Researcher: The target is a CRM domain-containing protein from Methanomicrobiaceae.

Target sequence: MSRRELNKELNELKATVWIGKNGIGESTVEEIKRQIKDSGTIKIKWLRSTDVNPEDIADKTGSTLVQTRGRTMVLQKRKK

Starting binder sequence: NNLALAAEDAYGKYPRREARRMGREMLSSFVRRWRRRHGSAPISYNEAMQAFDEDSANFSERTKDILEEAYERKLQAVLDQ

Predicted structure:
């Protein structure tokens, strides 16, 4: 699979977690972990007014940060 | 209809007042569908925003920002009830 084809697939992925004005709390971290366990790769989106650090979220959820694009990030399950 | 308005947005400035009104209407539509499907269950923030993302996909980034703000503001007001 080419990089161009991978990027197209990631761009088409639907966001399944939104981070709102309340920011990222413990329940959101656990939801992200659960979704990554179930799906392997997820897209997260946040409001324009919300400060989000994608690398921090990847660290908190034990996942790999694969892409950032505008107000979206893609996290992927780490392989051991 | 959202598709016709998205086409206008691609060729020029979509008025801010109309975008804000559309954002509120989009949330009202979501709430109506939610209640039909789930009754009195608490509205999910994630599902509301997922529906927003799908329904706003064809607008410019400028218009999406205005829609999002109006939509989310009304969503918070609904959730506080």
């Amino acid at each position: 699979m080419s990089r161009r084809e991978l990027n197209k697939e990631l761009n088409e992925l639907k966001a399944t977690v939104w981070i709102g004005k309340n920011g990222i709390g413990e329940s959101t971290v656990e939801e992200i972990k659960r979704q990554i366990k179930d799906s392997g790769t997820i897209k997260i989106k946040w409001l324009r007014s919300t400060d989000v650090n994608p690398e921090d979220i990847a660290d908190k959820t034990g996942s790999t940060l694969v892409q950032t694009r505008g107000r979206t990030m893609v996290l992927q399950k780490r392989k051991k | 209809n959202n598709l016709a308005l998205a086409a206008e947005d691609a060729y020029g400035k979509y008025p801010r007042r109309e975008a804000r009104r559309m954002g509120r209407e989009m949330l009202s539509s979501f709430v109506r569908r939610w209640r039909r499907r789930h009754g009195s269950a608490p509205i999910s923030y994630n599902e509301a925003m997922q529906a927003f993302d799908e329904d706003s996909a064809n607008f410019s980034e400028r218009t999406k920002d205005i829609l999002e703000e109006a939509y989310e503001r009304k969503l918070q007001a609904v959730l506080d009830q």

Modeller: Every structure and every effect on binding here is a computed estimate, presumably reasonable, but not a measurement.

Researcher: Does binding get worse or better with D to E at position 53 and E to I at position 72 of the binder?

Modeller: Worse, the prediction suggests, so the starting sequence remains the working design. Binder D53, in helix 3, lies against target W18 and forms a salt bridge with target K45, while binder E72, in helix 4, rests on target L47. The mutant lengthens one acid and makes the other hydrophobic. It has no reliable placement on the target, and neither mutation can be blamed alone.

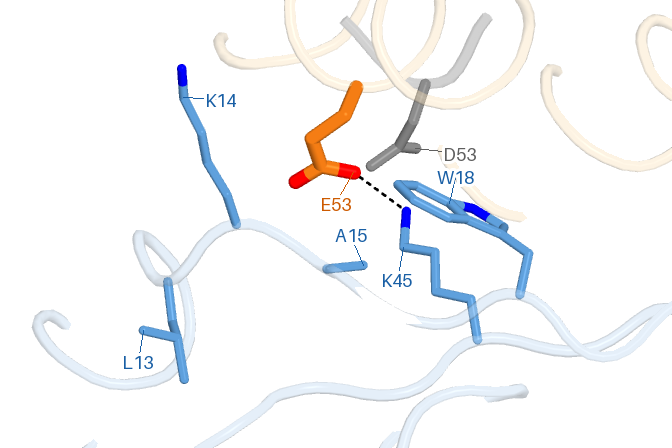
D to E at binder position 53, with the old side chain gray, the new one orange, and target L13, K14, A15, W18 and K45 blue. In every panel, a dashed line is a polar contact in that particular model; the text goes by what most predictions agree on, which may be fewer bonds.

Researcher: Is the mutant with Y to N at position 45 and Q to L at position 50 a stronger binder?

Modeller: No, it is predicted to be weaker. In helix 3, binder Y45 covers target W18 and G20, whereas binder Q50 only grazes target A15 and W18. Asparagine may be too small to replace the ring's packing, but the mutant's position is uncertain, and the leucine could contribute too.

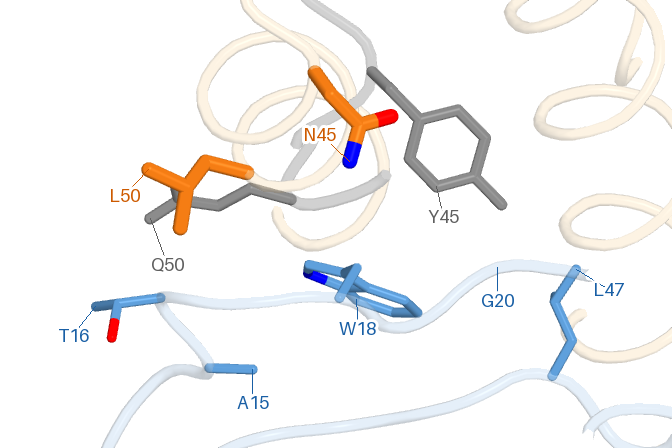
Y to N at position 45 and Q to L at position 50, with target A15, T16, W18, G20 and L47.

Researcher: In your view, is E to Q at both positions 68 and 72 a gain or a loss?

Modeller: Seemingly a loss, as modelled. Binder E68, in helix 4, touches target L47, hydrogen bonds to the backbone of target R48 and pairs with target R71. Glutamine keeps roughly the same shape at both sites but lacks the charge for a salt bridge. No dependable complex emerges to show which contacts survive.

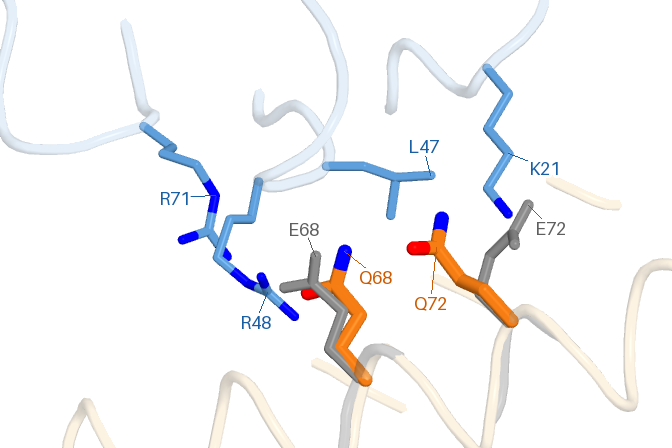
E to Q at positions 68 and 72, overlaid on the earlier pose, with target K21, L47, R48 and R71.

Researcher: State whether this set is favourable or unfavourable: Y to F at position 45, M to R at 49, D to S at 65 and E to D at 72.

Modeller: Unfavourable, by prediction. Binder M49 lies on target W18, and binder D65 meets target R48 and forms a salt bridge with target R71. The mutant puts a charge in place of the methionine, removes that acid and the tyrosine hydroxyl, and shortens residue 72. Its docking is unresolved, and these effects cannot be separated.

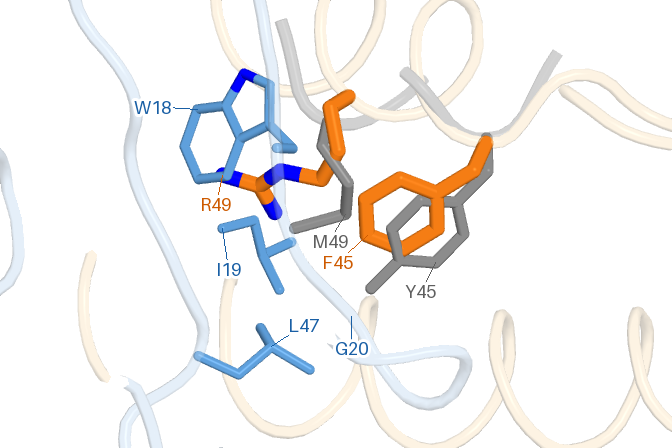
Y to F at position 45 and M to R at position 49, with target W18, I19, G20 and L47.

Researcher: Does binding get worse or better with D to N at position 53 and E to F at position 69?

Modeller: Most likely worse, going by the prediction. Asparagine cannot keep binder D53's salt bridge to target K45, which may matter. Binder E69 has no lasting target contact in the working design, but with the mutant's placement in doubt, the phenylalanine cannot be cleared.

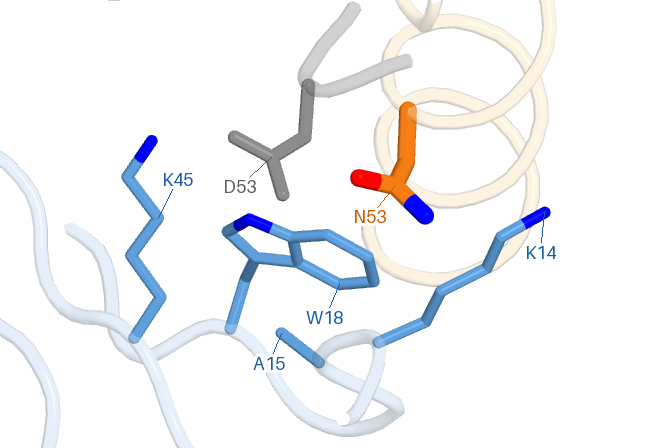
D to N at position 53, with target K14, A15, W18 and K45.

Researcher: Do E to D at position 68 and E to R at position 72 make a stronger binder?

Modeller: No, a weaker one is expected, with no well-defined binding position. Aspartate may fall short of target R71 and the backbone of target R48, both of which binder E68 reaches. Arginine at 72 also brings positive charge toward the basic residues around target L47. Either could be responsible.

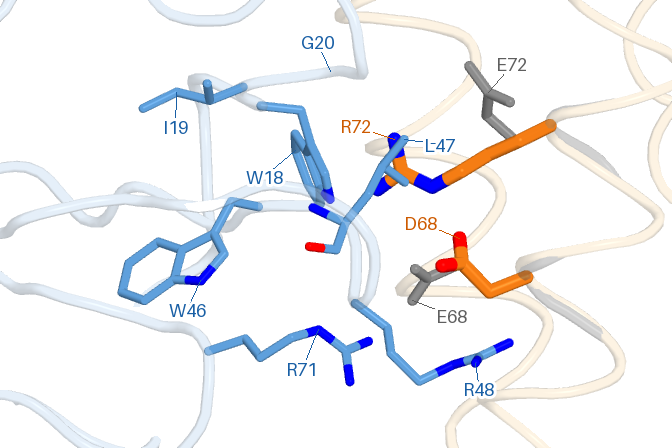
E to D at position 68 and E to R at position 72, overlaid on the earlier pose, with target residues including W18, L47, R48 and R71.

Researcher: Would you call Y to L at position 11 a gain or a loss?

Modeller: Seemingly neither; the prediction is a wash. This position is in binder helix 1, and neither side chain keeps contact with the target, which fits the result. The working design retains its tyrosine.

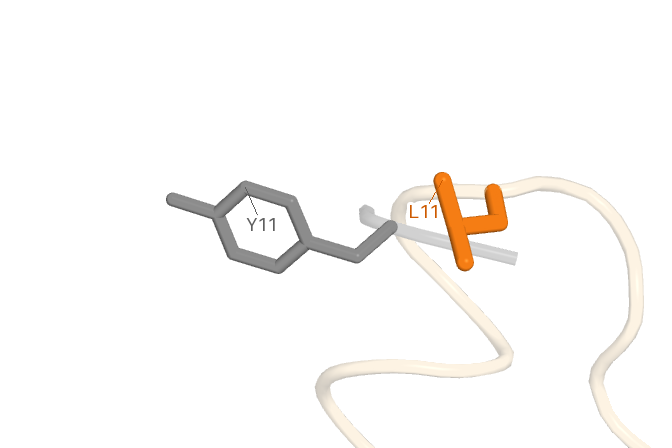
Y to L at position 11, with the old binder overlaid on the new pose and no target residue near enough to draw.

Researcher: State whether G to A at position 23 with S to V at position 56 is favourable or unfavourable.

Modeller: Favourable, as computed, and both mutations enter the working design. The positions lie in binder helices 2 and 3, and neither holds a target contact before or after, so contacts do not explain the gain. Alanine suits a helix better than glycine, and valine might add internal packing, but a steadier fold is only an inference.

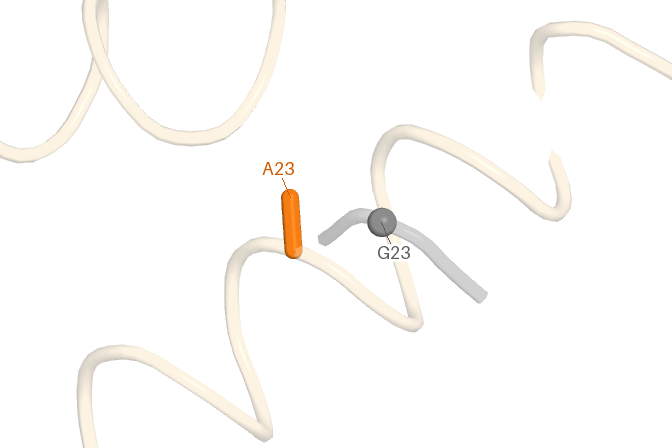
G to A at position 23, with no target residue near enough to draw.

Researcher: Does binding get worse or better with E to F at position 68?

Modeller: Much worse, according to the prediction. The glutamate pairs with target R71 and accepts a hydrogen bond from the backbone of target R48. A phenyl ring might still lean on target L47, but it can make neither polar interaction. The mutant finds no convincing fit, perhaps because a bulky nonpolar ring is ill suited to this polar spot.

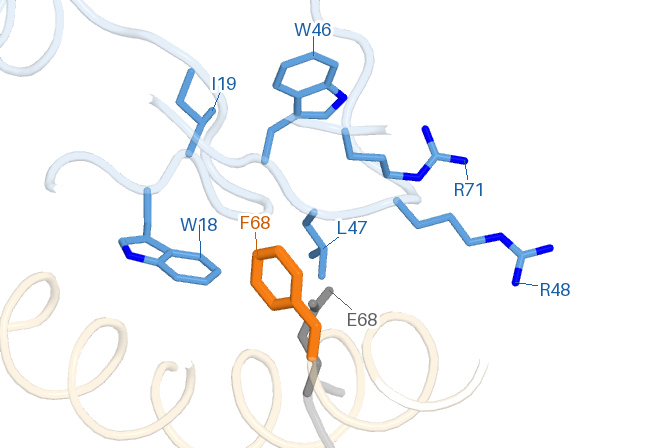
E to F at position 68, with target W18, I19, W46, L47, R48 and R71.

Researcher: Is the mutant with N to W at position 46 and Q to W at position 50 a stronger binder?

Modeller: No, it is predicted to be far weaker. In the working design, binder N46 hydrogen bonds to the backbone of target W18, and binder Q50 touches target T16 and bonds to its backbone. Tryptophans plausibly crowd this close approach to the target's main chain, though the mutant complex is too uncertain to show it.

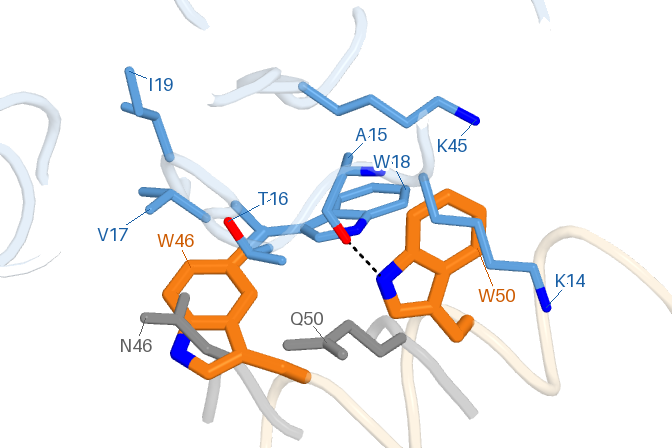
N to W at position 46 and Q to W at position 50, with target K14 through I19 and K45.

Researcher: Is D to E at position 53, on its own, a gain or a loss?

Modeller: Seemingly a loss in modelled binding, so aspartate stays. Glutamate keeps both the packing against target W18 and the salt bridge to target K45, and binder Q50 even gains a hydrogen bond to the backbone of target A15. The contacts therefore do not explain the loss. Possibly the longer, more flexible side chain costs more to hold in place.

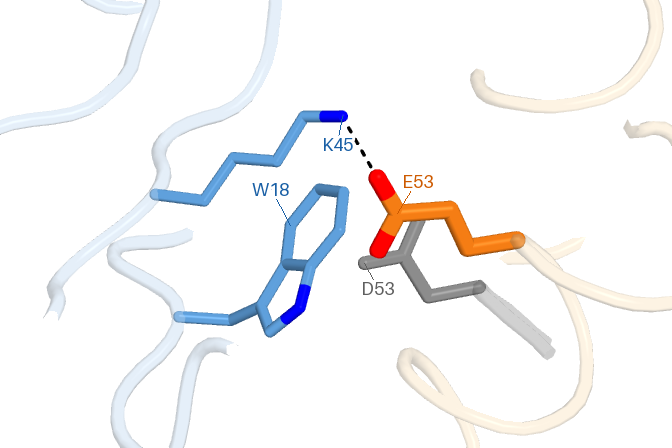
D to E at position 53, with target W18 and K45.

Researcher: State whether N to I at position 46 is favourable or unfavourable.

Modeller: Strongly unfavourable in the prediction, with no trustworthy bound arrangement. Isoleucine's side chain cannot make binder N46's hydrogen bond to the backbone of target W18. Together with the earlier tryptophan mutant, this suggests that the target's strand needs a compact polar partner here.

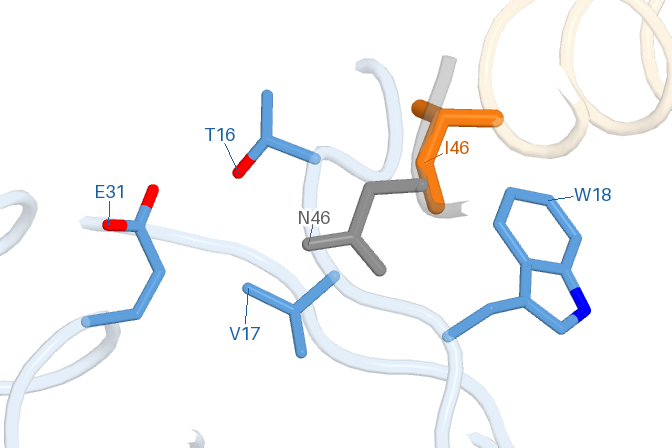
N to I at position 46, with target T16, V17, W18 and E31.

Researcher: Does binding get worse or better with E to D at position 72 alone?

Modeller: Better, the prediction suggests, and D72 joins the working design. Just before this mutation, binder E72 rests on target L47 and has a salt bridge to target K21. Aspartate keeps the packing and loses the bridge, so the gain is not obvious from the contacts. A shorter acid may simply sit more comfortably. The same mutation appeared in an earlier losing set, which shows how a combination can hide a useful change.

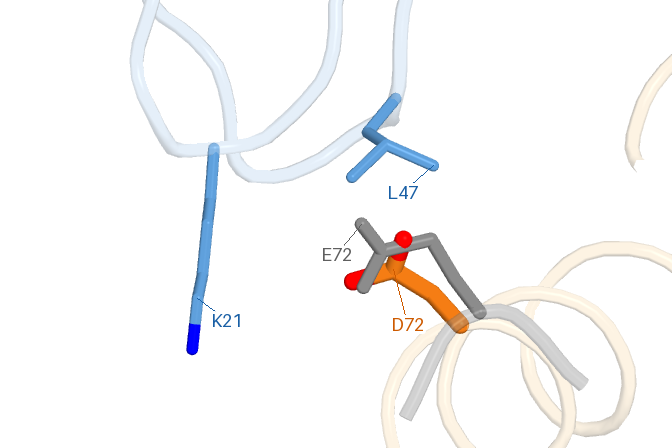
E to D at position 72, with target K21 and L47.

Researcher: Is the binder stronger with Y to S at position 45, D to E at 65, D to Q at 72 and Q to F at 76?

Modeller: No, it is expected to be much weaker. Serine removes the ring lying on target W18 and G20. Binder D65 now has salt bridges to target R48 and R71, which a longer acid might disturb. Binder D72 loses its charge beside target L47, and binder Q76, which only brushes target K21, becomes aromatic. The mutant cannot be placed reliably, so the cause stays open.

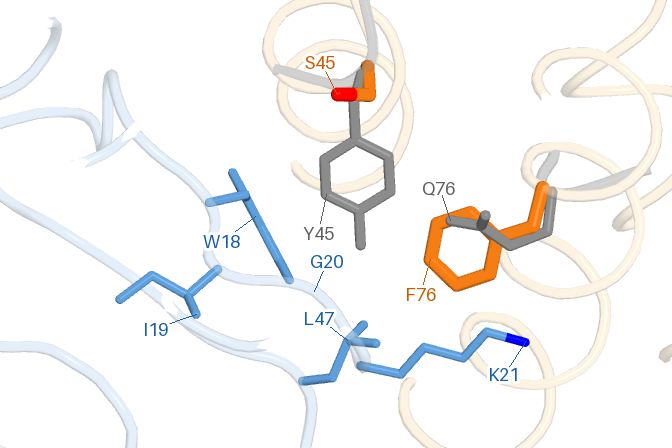
Y to S at position 45 and Q to F at position 76, overlaid on the earlier pose, with target W18, I19, G20, K21 and L47.

Researcher: Do you see a gain or a loss from Y to F at position 45, D to E at 53, E to F at 68 and D to Y at 72?

Modeller: A large predicted loss, without a settled binding mode. The mutations at 53, by target K45, and at 68, by target R71, each fared poorly alone and probably contribute here. That leaves little to conclude about removing the hydroxyl near target G20 or placing tyrosine by target L47.

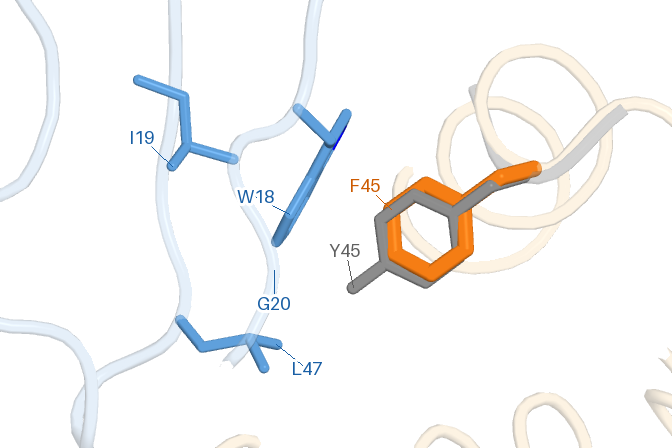
Y to F at position 45, overlaid on the earlier pose, with target W18, I19, G20 and L47.

Researcher: State whether N to D at position 46, D to N at 65, E to F at 68 and D to S at 72 are together favourable or unfavourable.

Modeller: Very unfavourable, as computed. Binder helix 4 loses the acids facing target L47, R48 and R71. At binder position 46, aspartate lacks the amide hydrogens that the bond to the backbone of target W18 may require. Both explanations are tentative, since the mutant's contacts are unresolved.

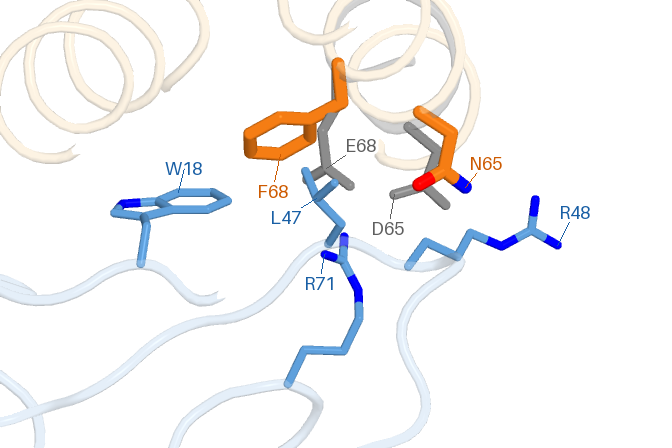
E to F at position 68 and D to N at position 65, overlaid on the earlier pose, with target W18, L47, R48 and R71.

Researcher: Does binding get worse or better with M to V at position 49 and D to N at position 65?

Modeller: Far worse is the prediction, and the working design stands. Short, branched valine may not reach target W18 as methionine does, and neutral asparagine cannot keep the salt bridges to target R48 and R71. No clear complex emerges, and the pair does not reveal which matters more.

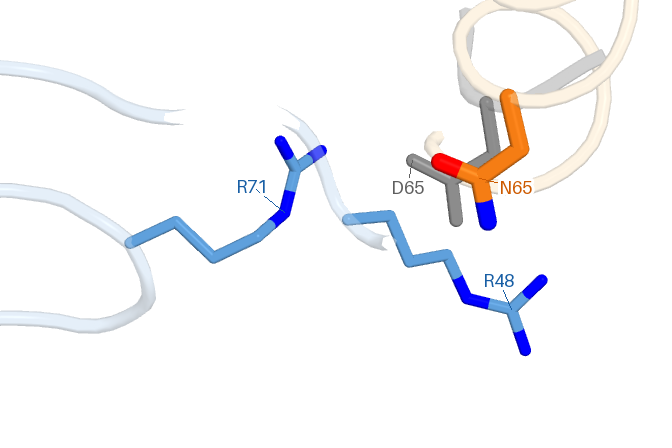
D to N at position 65, overlaid on the earlier pose, with target R48 and R71.

Researcher: Is the mutant with A to L at position 19, F to L at 52, E to Q at 68 and K to E at 74 a stronger binder?

Modeller: Yes, it is predicted to be far stronger, and all four mutations are kept. Binder positions 19, 52 and 74, in helices 2, 3 and 4, have no persistent target contact before or after. Binder Q68 gives up glutamate's salt bridge and backbone hydrogen bond, and only skims target W18, L47 and R71.

Elsewhere, binder Y45 trades packing against target G20 for a hydrogen bond to its backbone, and binder N46 gains contact with target T16. Binder Q50 settles against target A15 and loses its bond to the backbone of target T16. Internal repacking may adjust how the helices meet the target, but no single mutation can take the credit.

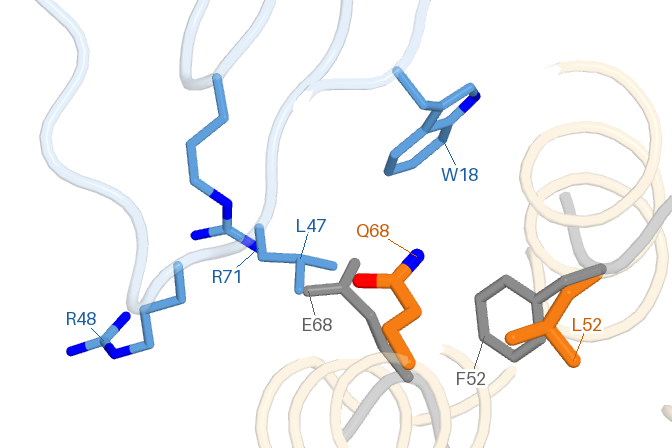
E to Q at position 68 and F to L at position 52, with target W18, L47, R48 and R71.

Researcher: Which design comes out best overall?

Modeller: That one, with a confidently modelled interface and far better predicted binding than the start. It carries A to L at position 19, G to A at 23, F to L at 52, S to V at 56, E to Q at 68, E to D at 72 and K to E at 74.

Final sequence: NNLALAAEDAYGKYPRRELRRMAREMLSSFVRRWRRRHGSAPISYNEAMQALDEDVANFSERTKDILQEAYDRELQAVLDQ

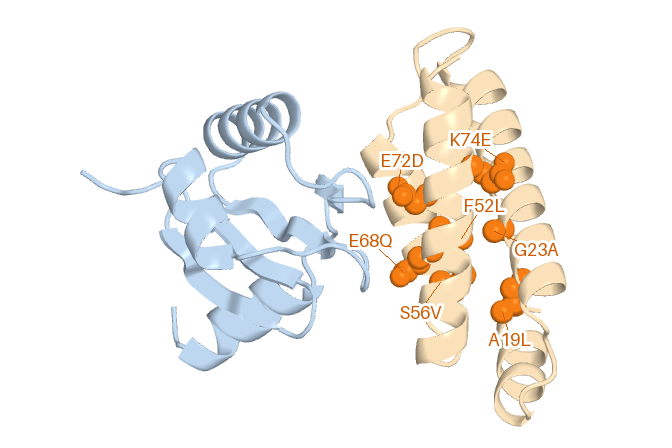
The whole final complex, with the target pale blue, the binder pale orange and the side chains that differ from the start as orange spheres.

Researcher: What does this target want from a binder?

Modeller: The predictions favour a helix 3 that gathers around target W18, using aromatic Y45, flexible hydrophobic M49 and polar Q50. The evidence is most direct for two binder residues tested alone: N46, a small amide that bonds to the backbone of target T16 and W18, and D53, a short acid that pairs with target K45. Binder E54 adds a salt bridge to target K14.

On helix 4, they favour acids around target L47. Binder D65 pairs with target R48 and R71, and binder E69 now touches target L47 and hydrogen bonds to target S49. Binder D72, preferred over glutamate, meets target L47 and the backbone of target K21. Binder position 68 can do without its charge, at least alongside the final mutations.

They argue against isoleucine at binder position 46, a longer acid at 53 and phenylalanine at 68. Replacing binder Y45, M49 or D65 also fares poorly, though these were only changed in combinations. The predictions favour preserving those contacts while exploring positions away from the interface, where most of the retained mutations lie.